The target is a pentapeptide repeat protein from Nitrospirota: MENTKPPAIGLRISNDPMYRLLREGCIKEFNVKRAGGEAVDLTRCDLRGLDLRGLETDGLDFSECYFRQADLRGIDFRNAKLEGASINAAKISGAYFPIELSASEIELSLLHGTRMRYQPKP

The starting binder is a nanobody of 113 residues: QVQLQESGGGLVQAGGSLRLSCAASGNIDISYAMGWYRQAPGKEREFVAAILSDGDLVYADSVKGRFTISRDNAKNTVYLQMNSLKPEDTAVYYCASIFRGYWGQGTQVTVSS

Predicted structure:
């Protein structure tokens, strides 16, 4: 039945109730359930156009997520994973990004929708 | 070095009150999400209350209306006011910087019937 997953590229379809909370704009409930220990896998998720302001992001993995046109203002992503995420046309004023992402990678993604690459480690 | 230190635990009769304090060292920023958890003997640690980065207050259903979390940034301290205590509230109570992974050593609260 569901033995075939989408190819390694592209967005996955998620039935995770925590992901649905984000889709429904229930950011406060999402944060509450996380504080209570609810696990969530957000990798490769579609977050385009969502208002995510107020999201508690520490420890979350947003690798390969699409944030096109999302409202990310004020969000602190410094302790989240964002490798491969795309933020084309997102609102990012006041946001913090992981130290692994250069300003150039962020800008390129914001303007052109490229997937952000982490800097190589020395 | 202990970076979060709980105090205020003890023995109290059912229906009584206690106030727990959680003093943070100066390098822990309590304006980030802070919380209280508890662990009764033989049980897993469970969530009690949180004060989130935006100031929103969150409570487990079992303590709503009875417990109040607060913080005092000037004293770098988080509080848990526990009223109408029940024997089921007996546990070691832990303060935490929830998403940053810092935990205190815990303080024992025992509620006698």
């Amino acid at each position: 039945m569901e033995n075939t997953k989408p190819p390694a590229i592209g967005l996955r379809i998620s039935n995770d109730p925590m992901y649905r909370l984000l889709r429904e704009g229930c950011i406060k409930e999402f944060n509450v359930k996380r504080a209570g220990g609810e696990a969530v896998d957000l990798t490769r998720c579609d977050l385009r156009g969502l208002d995510l302001r107020g999201l508690e992001t520490d420890g979350l993995d947003f690798s390969e997520c699409y944030f096109r046109q999302a409202d990310l203002r004020g969000i602190d992503f410094r302790n989240a994973k964002l490798e491969g995420a795309s933020i084309n046309a997102a609102k990012i004023s006041g946001a913090y990004f992981p130290i692994e992402l250069s300003a150039s990678e962020i800008e390129l993604s914001l303007l052109h929708g490229t997937r952000m690459r982490y800097q190589p480690k020395p | 070095q202990v970076q979060l230190q709980e105090s205020g635990g003890g023995l109290v009769q059912a229906g009584g009150s206690l106030r727990l304090s959680c003093a943070a060292s100066g390098n822990i920023d309590i304006s980030y999400a802070m919380g209280w958890y508890r662990q009764a003997p033989g049980k897993e640690r469970e969530f009690v209350a949180a004060i989130l980065s935006d100031g929103d207050l969150v409570y487990a259903d079992s303590v709503k209306g009875r417990f109040t979390i607060s913080r005092d940034n000037a004293k770098n301290t988080v509080y848990l006011q526990m009223n109408s205590l029940k024997p089921e509230d007996t546990a070691v109570y832990y303060c935490a910087s929830i998403f940053r992974g810092y935990w205190g050593q815990g303080t024992q609260v025992t509620v006698s019937s």

The site combines the target's helical residues K28, N31, V32, R34, A35 and G36 with its loop residues E56 to G59, D76 and N79. The binder's framework meets the helical part, with Y37 hydrogen-bonding to the backbone of target A35 and F47 resting against target A35 and G36. Its CDR2 and CDR3 loops reach both parts.

Numbering runs sequentially along each chain, without an antibody scheme. Each candidate makes replacements in the parent sequence, meaning the best binder so far. Every structure here is computed, as is every verdict on binding, and nothing has been measured.

Binder F99, in CDR3, lies against target R34, A35, E56 and D58. Should we consider F99I a downgrade from the parent sequence?

Result: Yes, a predicted downgrade. The candidate cannot be placed reliably on the target. Perhaps a branched side chain cannot cover the surface that a flat ring does.

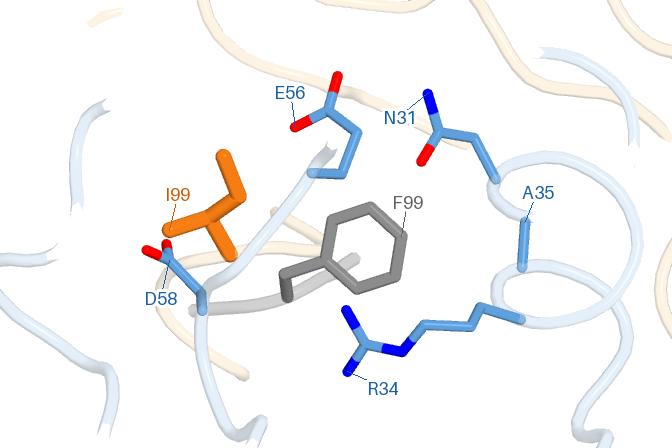
F99I is overlaid on the parent's pose, with the old side chain gray, the new one orange, and target residues including R34, A35, E56 and D58 blue. The close-ups each come from a single predicted structure, whose polar contacts are dashed; the text goes by what most predictions agree on, which may be fewer bonds.

Binder L52, in CDR2, only grazes target N31 and E56. Is L52M a gain, a loss or a wash?

Result: A predicted gain, and M52 enters the parent sequence. Methionine settles against both residues, probably because its longer, flexible chain closes a gap.

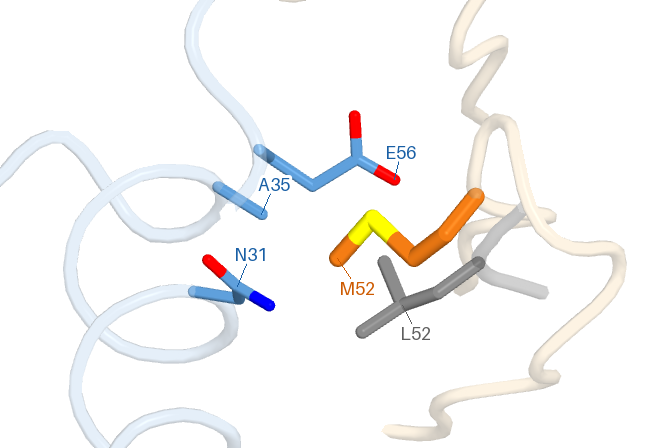
L52M is shown beside target N31, A35 and E56.

Can we order F99Q, replacing the ring against target R34, A35, E56 and D58, without worrying about losing binding?

Result: No, predicted binding drops sharply. No dependable pose emerges, which suggests that a polar amide is a poor substitute for the ring.

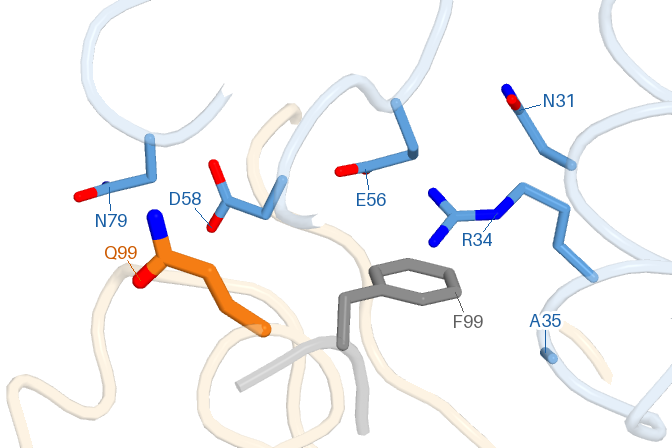
F99Q is overlaid on the parent's pose near target R34, A35, E56 and D58.

Binder R100, in CDR3, rests against target D58. Is R100Y a downgrade?

Result: Yes, a large predicted downgrade. The binder's placement becomes uncertain, plausibly because tyrosine removes a positive charge beside an acidic residue.

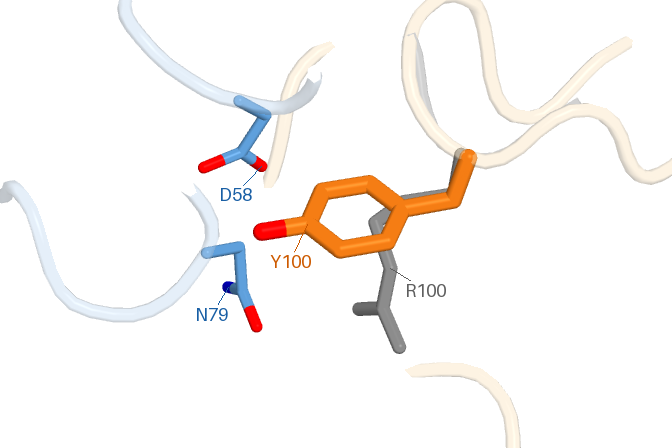
R100Y is overlaid on the parent's pose near target D58 and N79.

Leucine would keep a hydrophobic side chain where binder F99 meets target R34, A35, E56 and D58. Is F99L a gain, a loss or a wash?

Result: A large predicted loss. There is no trustworthy pose to inspect, but hydrophobicity alone appears insufficient.

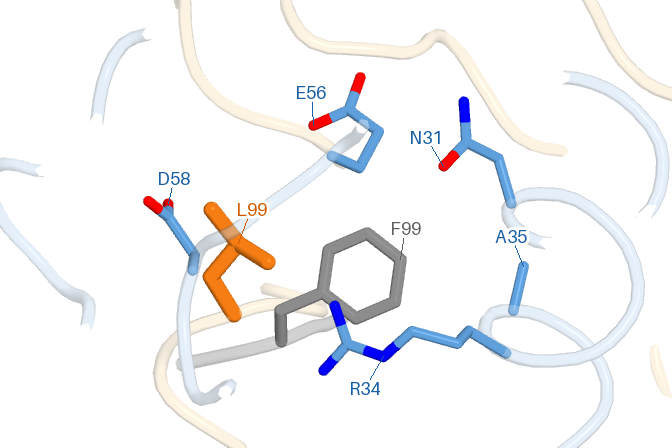
F99L is overlaid on the parent's pose near target R34, A35, E56 and D58.

Histidine offers those same target residues a different aromatic ring. Can we order F99H and expect to keep binding?

Result: No, computed binding falls steeply, and the pose is unresolved. This ring may be too small or too polar.

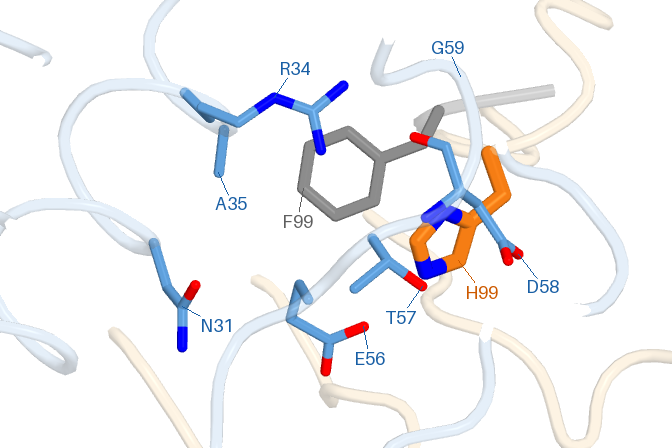
F99H is overlaid on the parent's pose near target R34, A35 and E56 to G59.

F99W brings a larger ring to the patch formed by target R34, A35, E56 and D58. Should it count as a downgrade?

Result: Yes, a predicted downgrade, again without a reliable placement. Tryptophan may be too bulky for the space.

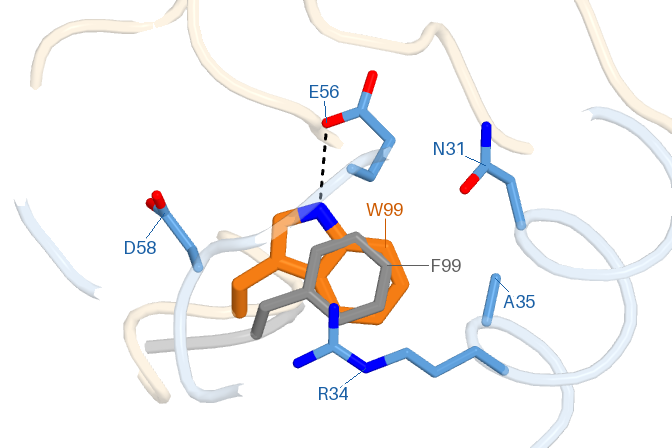
F99W is shown with target R34, A35, E56 and D58.

What about flexible methionine in place of the ring on that patch: is F99M a gain, a loss or a wash?

Result: A large predicted loss, with no convincing pose. Flexibility apparently cannot stand in for phenylalanine's shape, and the parent sequence keeps F99.

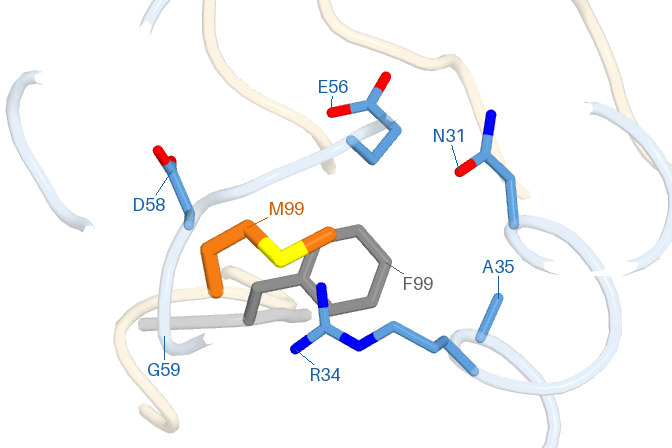
F99M is overlaid on the parent's pose near target R34, A35, E56 and D58.

Binder I98, in CDR3, contacts target A35. Can we order I98V without sacrificing binding?

Result: Yes, binding is predicted to hold about steady, and the parent sequence stays unchanged. Valine still reaches target A35, so isoleucine's extra carbon seems dispensable. Binder Y32 also gains a hydrogen bond to target R78, with no evident net benefit.

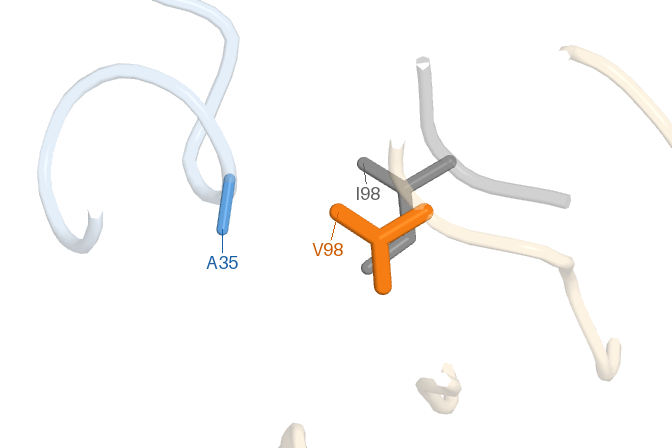
I98V is shown beside target A35.

I98T puts a hydroxyl group at this contact with target A35. Is that a downgrade?

Result: No, a predicted upgrade, and T98 is carried forward. Threonine keeps the contact, and binder Y32 hydrogen-bonds to target R78. Both features also appear with valine, so the contacts do not explain the improvement.

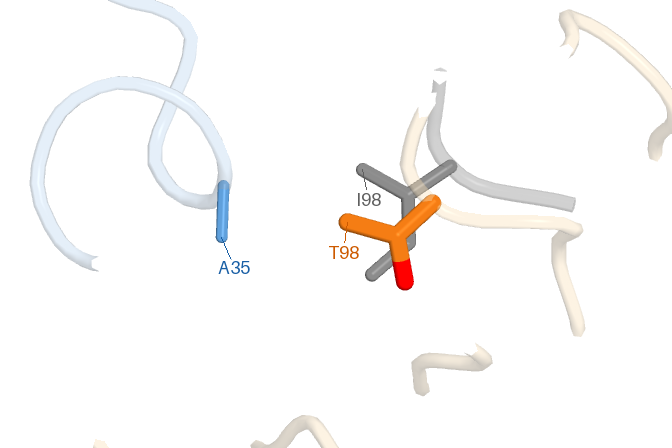
I98T is shown beside target A35.

Binder S53, in CDR2, hydrogen-bonds to target E56 through both backbone and side chain, while binder R100 forms a salt bridge with target D58. Is S53R+R100S a gain, a loss or a wash?

Result: A large predicted loss. R53 keeps the backbone bond and pairs with target D76, but the side-chain bond to target E56 disappears, and S100 scarcely reaches target D58. The new salt bridge apparently cannot compensate, though we cannot blame either replacement alone.

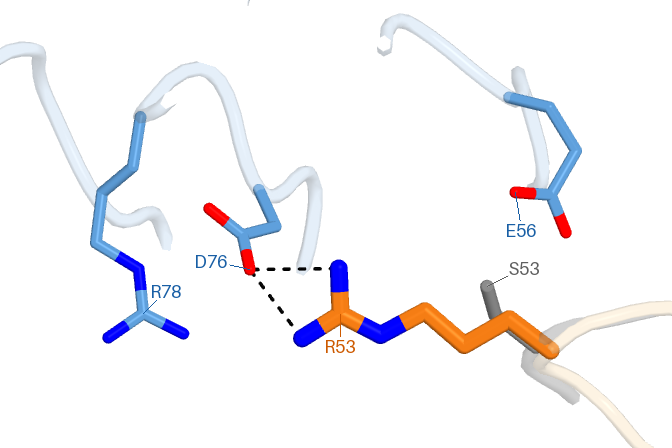
S53R is shown with target E56, D76 and R78.

Can we safely order S53F, exchanging the serine bonded to target E56 for an aromatic residue?

Result: No, binding is expected to drop sharply, and no credible pose is found. The missing hydroxyl, the added bulk or both could be responsible.

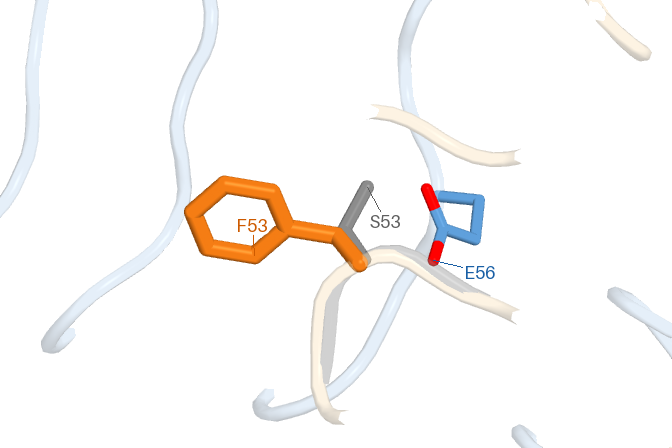
S53F is overlaid on the parent's pose near target E56.

Binder Y32, in CDR1, hydrogen-bonds to target R78, and binder D54, in CDR2, sits near the like charge of target E56. Should we consider Y32R+D54N a downgrade?

Result: No, a predicted upgrade, and both replacements join the parent sequence. R32 forms salt bridges with target D58 and D76 and lies against the latter, while neutral N54 just brushes target E56. Added attraction and reduced repulsion could each suit these acidic loops, but this candidate cannot separate them.

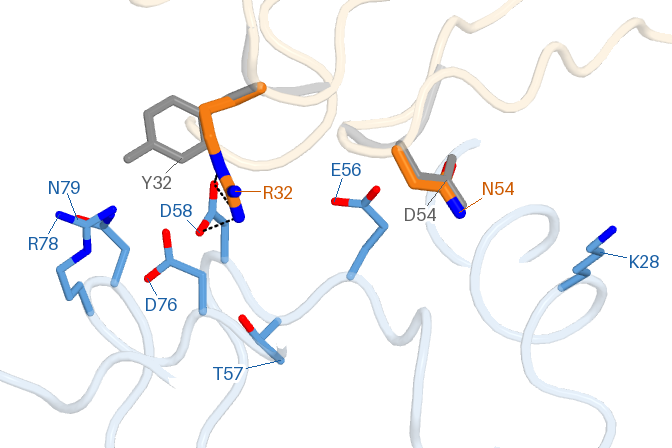
Y32R+D54N is shown with target E56, D58, D76 and R78.

Binder N54 lightly touches target E56, and binder R100 pairs with target D58. Is N54D+R100D a gain, a loss or a wash?

Result: A large predicted loss, with no reliable pose. Both replacements put negative charge where the parent faces acidic residues, so repulsion is a likely cause.

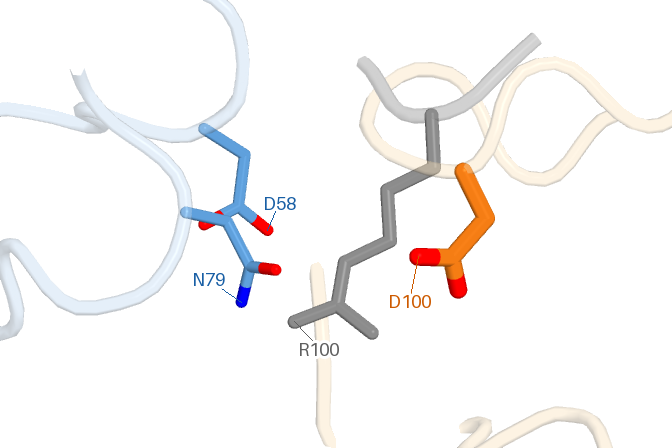
R100D is overlaid on the parent's pose near target D58 and N79.

Binder F99 still spans target R34, A35, E56 and D58, next to the salt bridge from binder R100 to target D58. Can we order F99L+R100S without losing binding?

Result: No, modelled binding falls heavily. L99 keeps the other contacts but loses target A35, and S100 only skims target D58. Poorer packing and the missing salt bridge may both contribute.

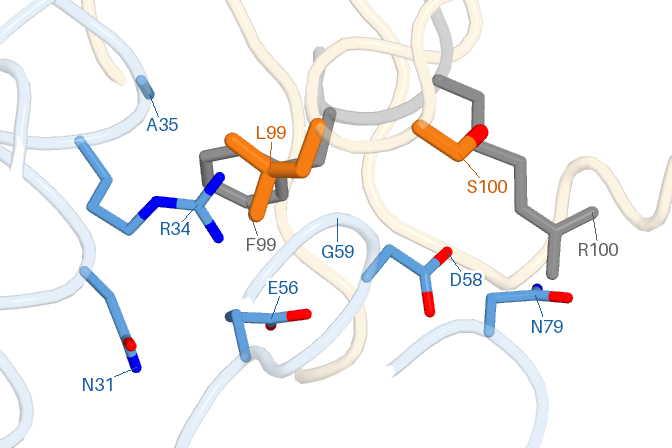
F99L+R100S is shown with target R34, A35, E56 and D58.

N54G+F99L removes the side chain brushing target E56 and replaces the ring against target R34, A35, E56 and D58. Is this candidate a downgrade?

Result: Yes, a large predicted downgrade. G54 remains marginal to target E56, and L99 retains only target R34 and D58. Elsewhere, binder D56 gains a salt bridge with target K28 and binder R100 meets target N79, without rescuing the candidate. Leucine is the likelier culprit, since it also fares badly alone.

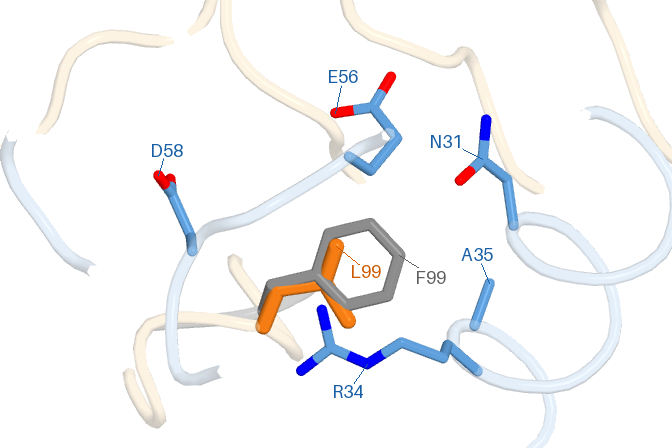
F99L is shown with target R34, A35, E56 and D58.

Binder T98 sits against target A35. Is T98R a gain, a loss or a wash?

Result: A predicted loss. R98 makes only glancing contact with target R34, A35 and G37, while binder R100 meets target N79 and loses its salt bridge with target D58. A long, positive side chain may fit poorly near target R34 and disturb CDR3.

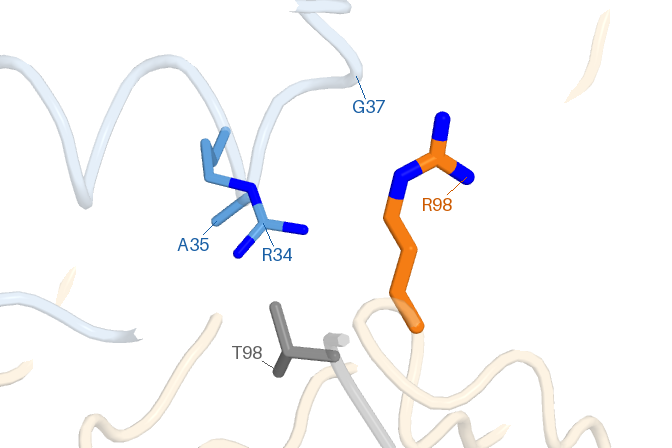
T98R is shown with target R34, A35 and G37.

Binder R32 forms salt bridges with target D58 and D76. Can we order R32Y without worrying about binding?

Result: No, predicted binding drops, so R32 stays. Tyrosine recovers the hydrogen bond to target R78 but gives up both salt bridges. Because binder N54 is unchanged, this comparison isolates a benefit from arginine, probably through its charge.

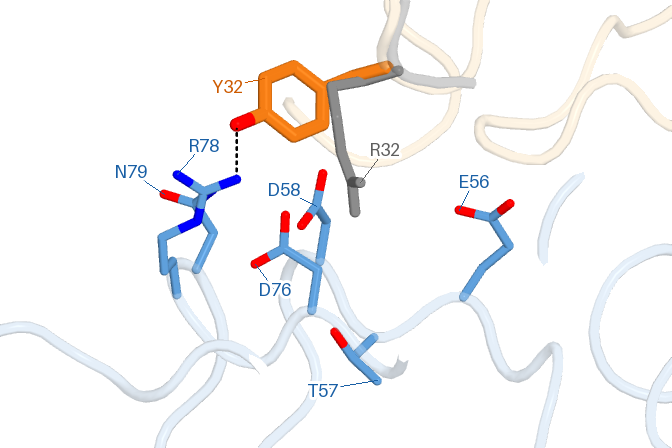
R32Y is shown with target D58, D76 and R78.

The best design overall carries Y32R+L52M+D54N+I98T and is predicted to bind far better than the start, with a confidently modelled interface.

Its sequence is: QVQLQESGGGLVQAGGSLRLSCAASGNIDISRAMGWYRQAPGKEREFVAAIMSNGDLVYADSVKGRFTISRDNAKNTVYLQMNSLKPEDTAVYYCASTFRGYWGQGTQVTVSS

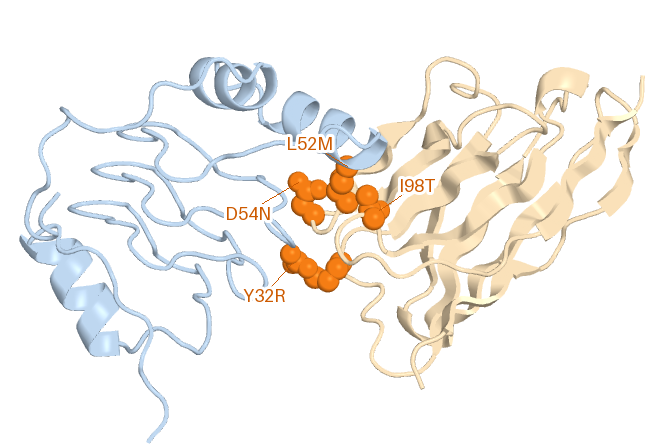
The final complex shows the target in pale blue and the binder in pale orange, with side chains that differ from the start as orange spheres.

So what does this target want from a binder? At the acidic loops, the predictions favor positive charge in particular places: binder R32 reaching target D58 and D76, and binder R100 pairing with target D58. Near target E56, they favor the small, hydrogen-bonding S53 and the flexible M52, which also reaches target N31. Neutral N54 is chemically sensible there, although its own contribution is never isolated.

Between helix and loop, the predictions favor phenylalanine at binder position 99 over every alternative tried, whether aliphatic, polar or aromatic. Beside it, position 98 suits a compact, branched residue against target A35, with threonine doing best. Binder Y37, F47 and V58 complete the helical contact, the last against target V32, but no candidate tests them.

The predictions argue against replacing binder F99 or R100, placing bulky residues at position 53 or arginine at 98, and turning acidic side chains toward the target's acidic loops.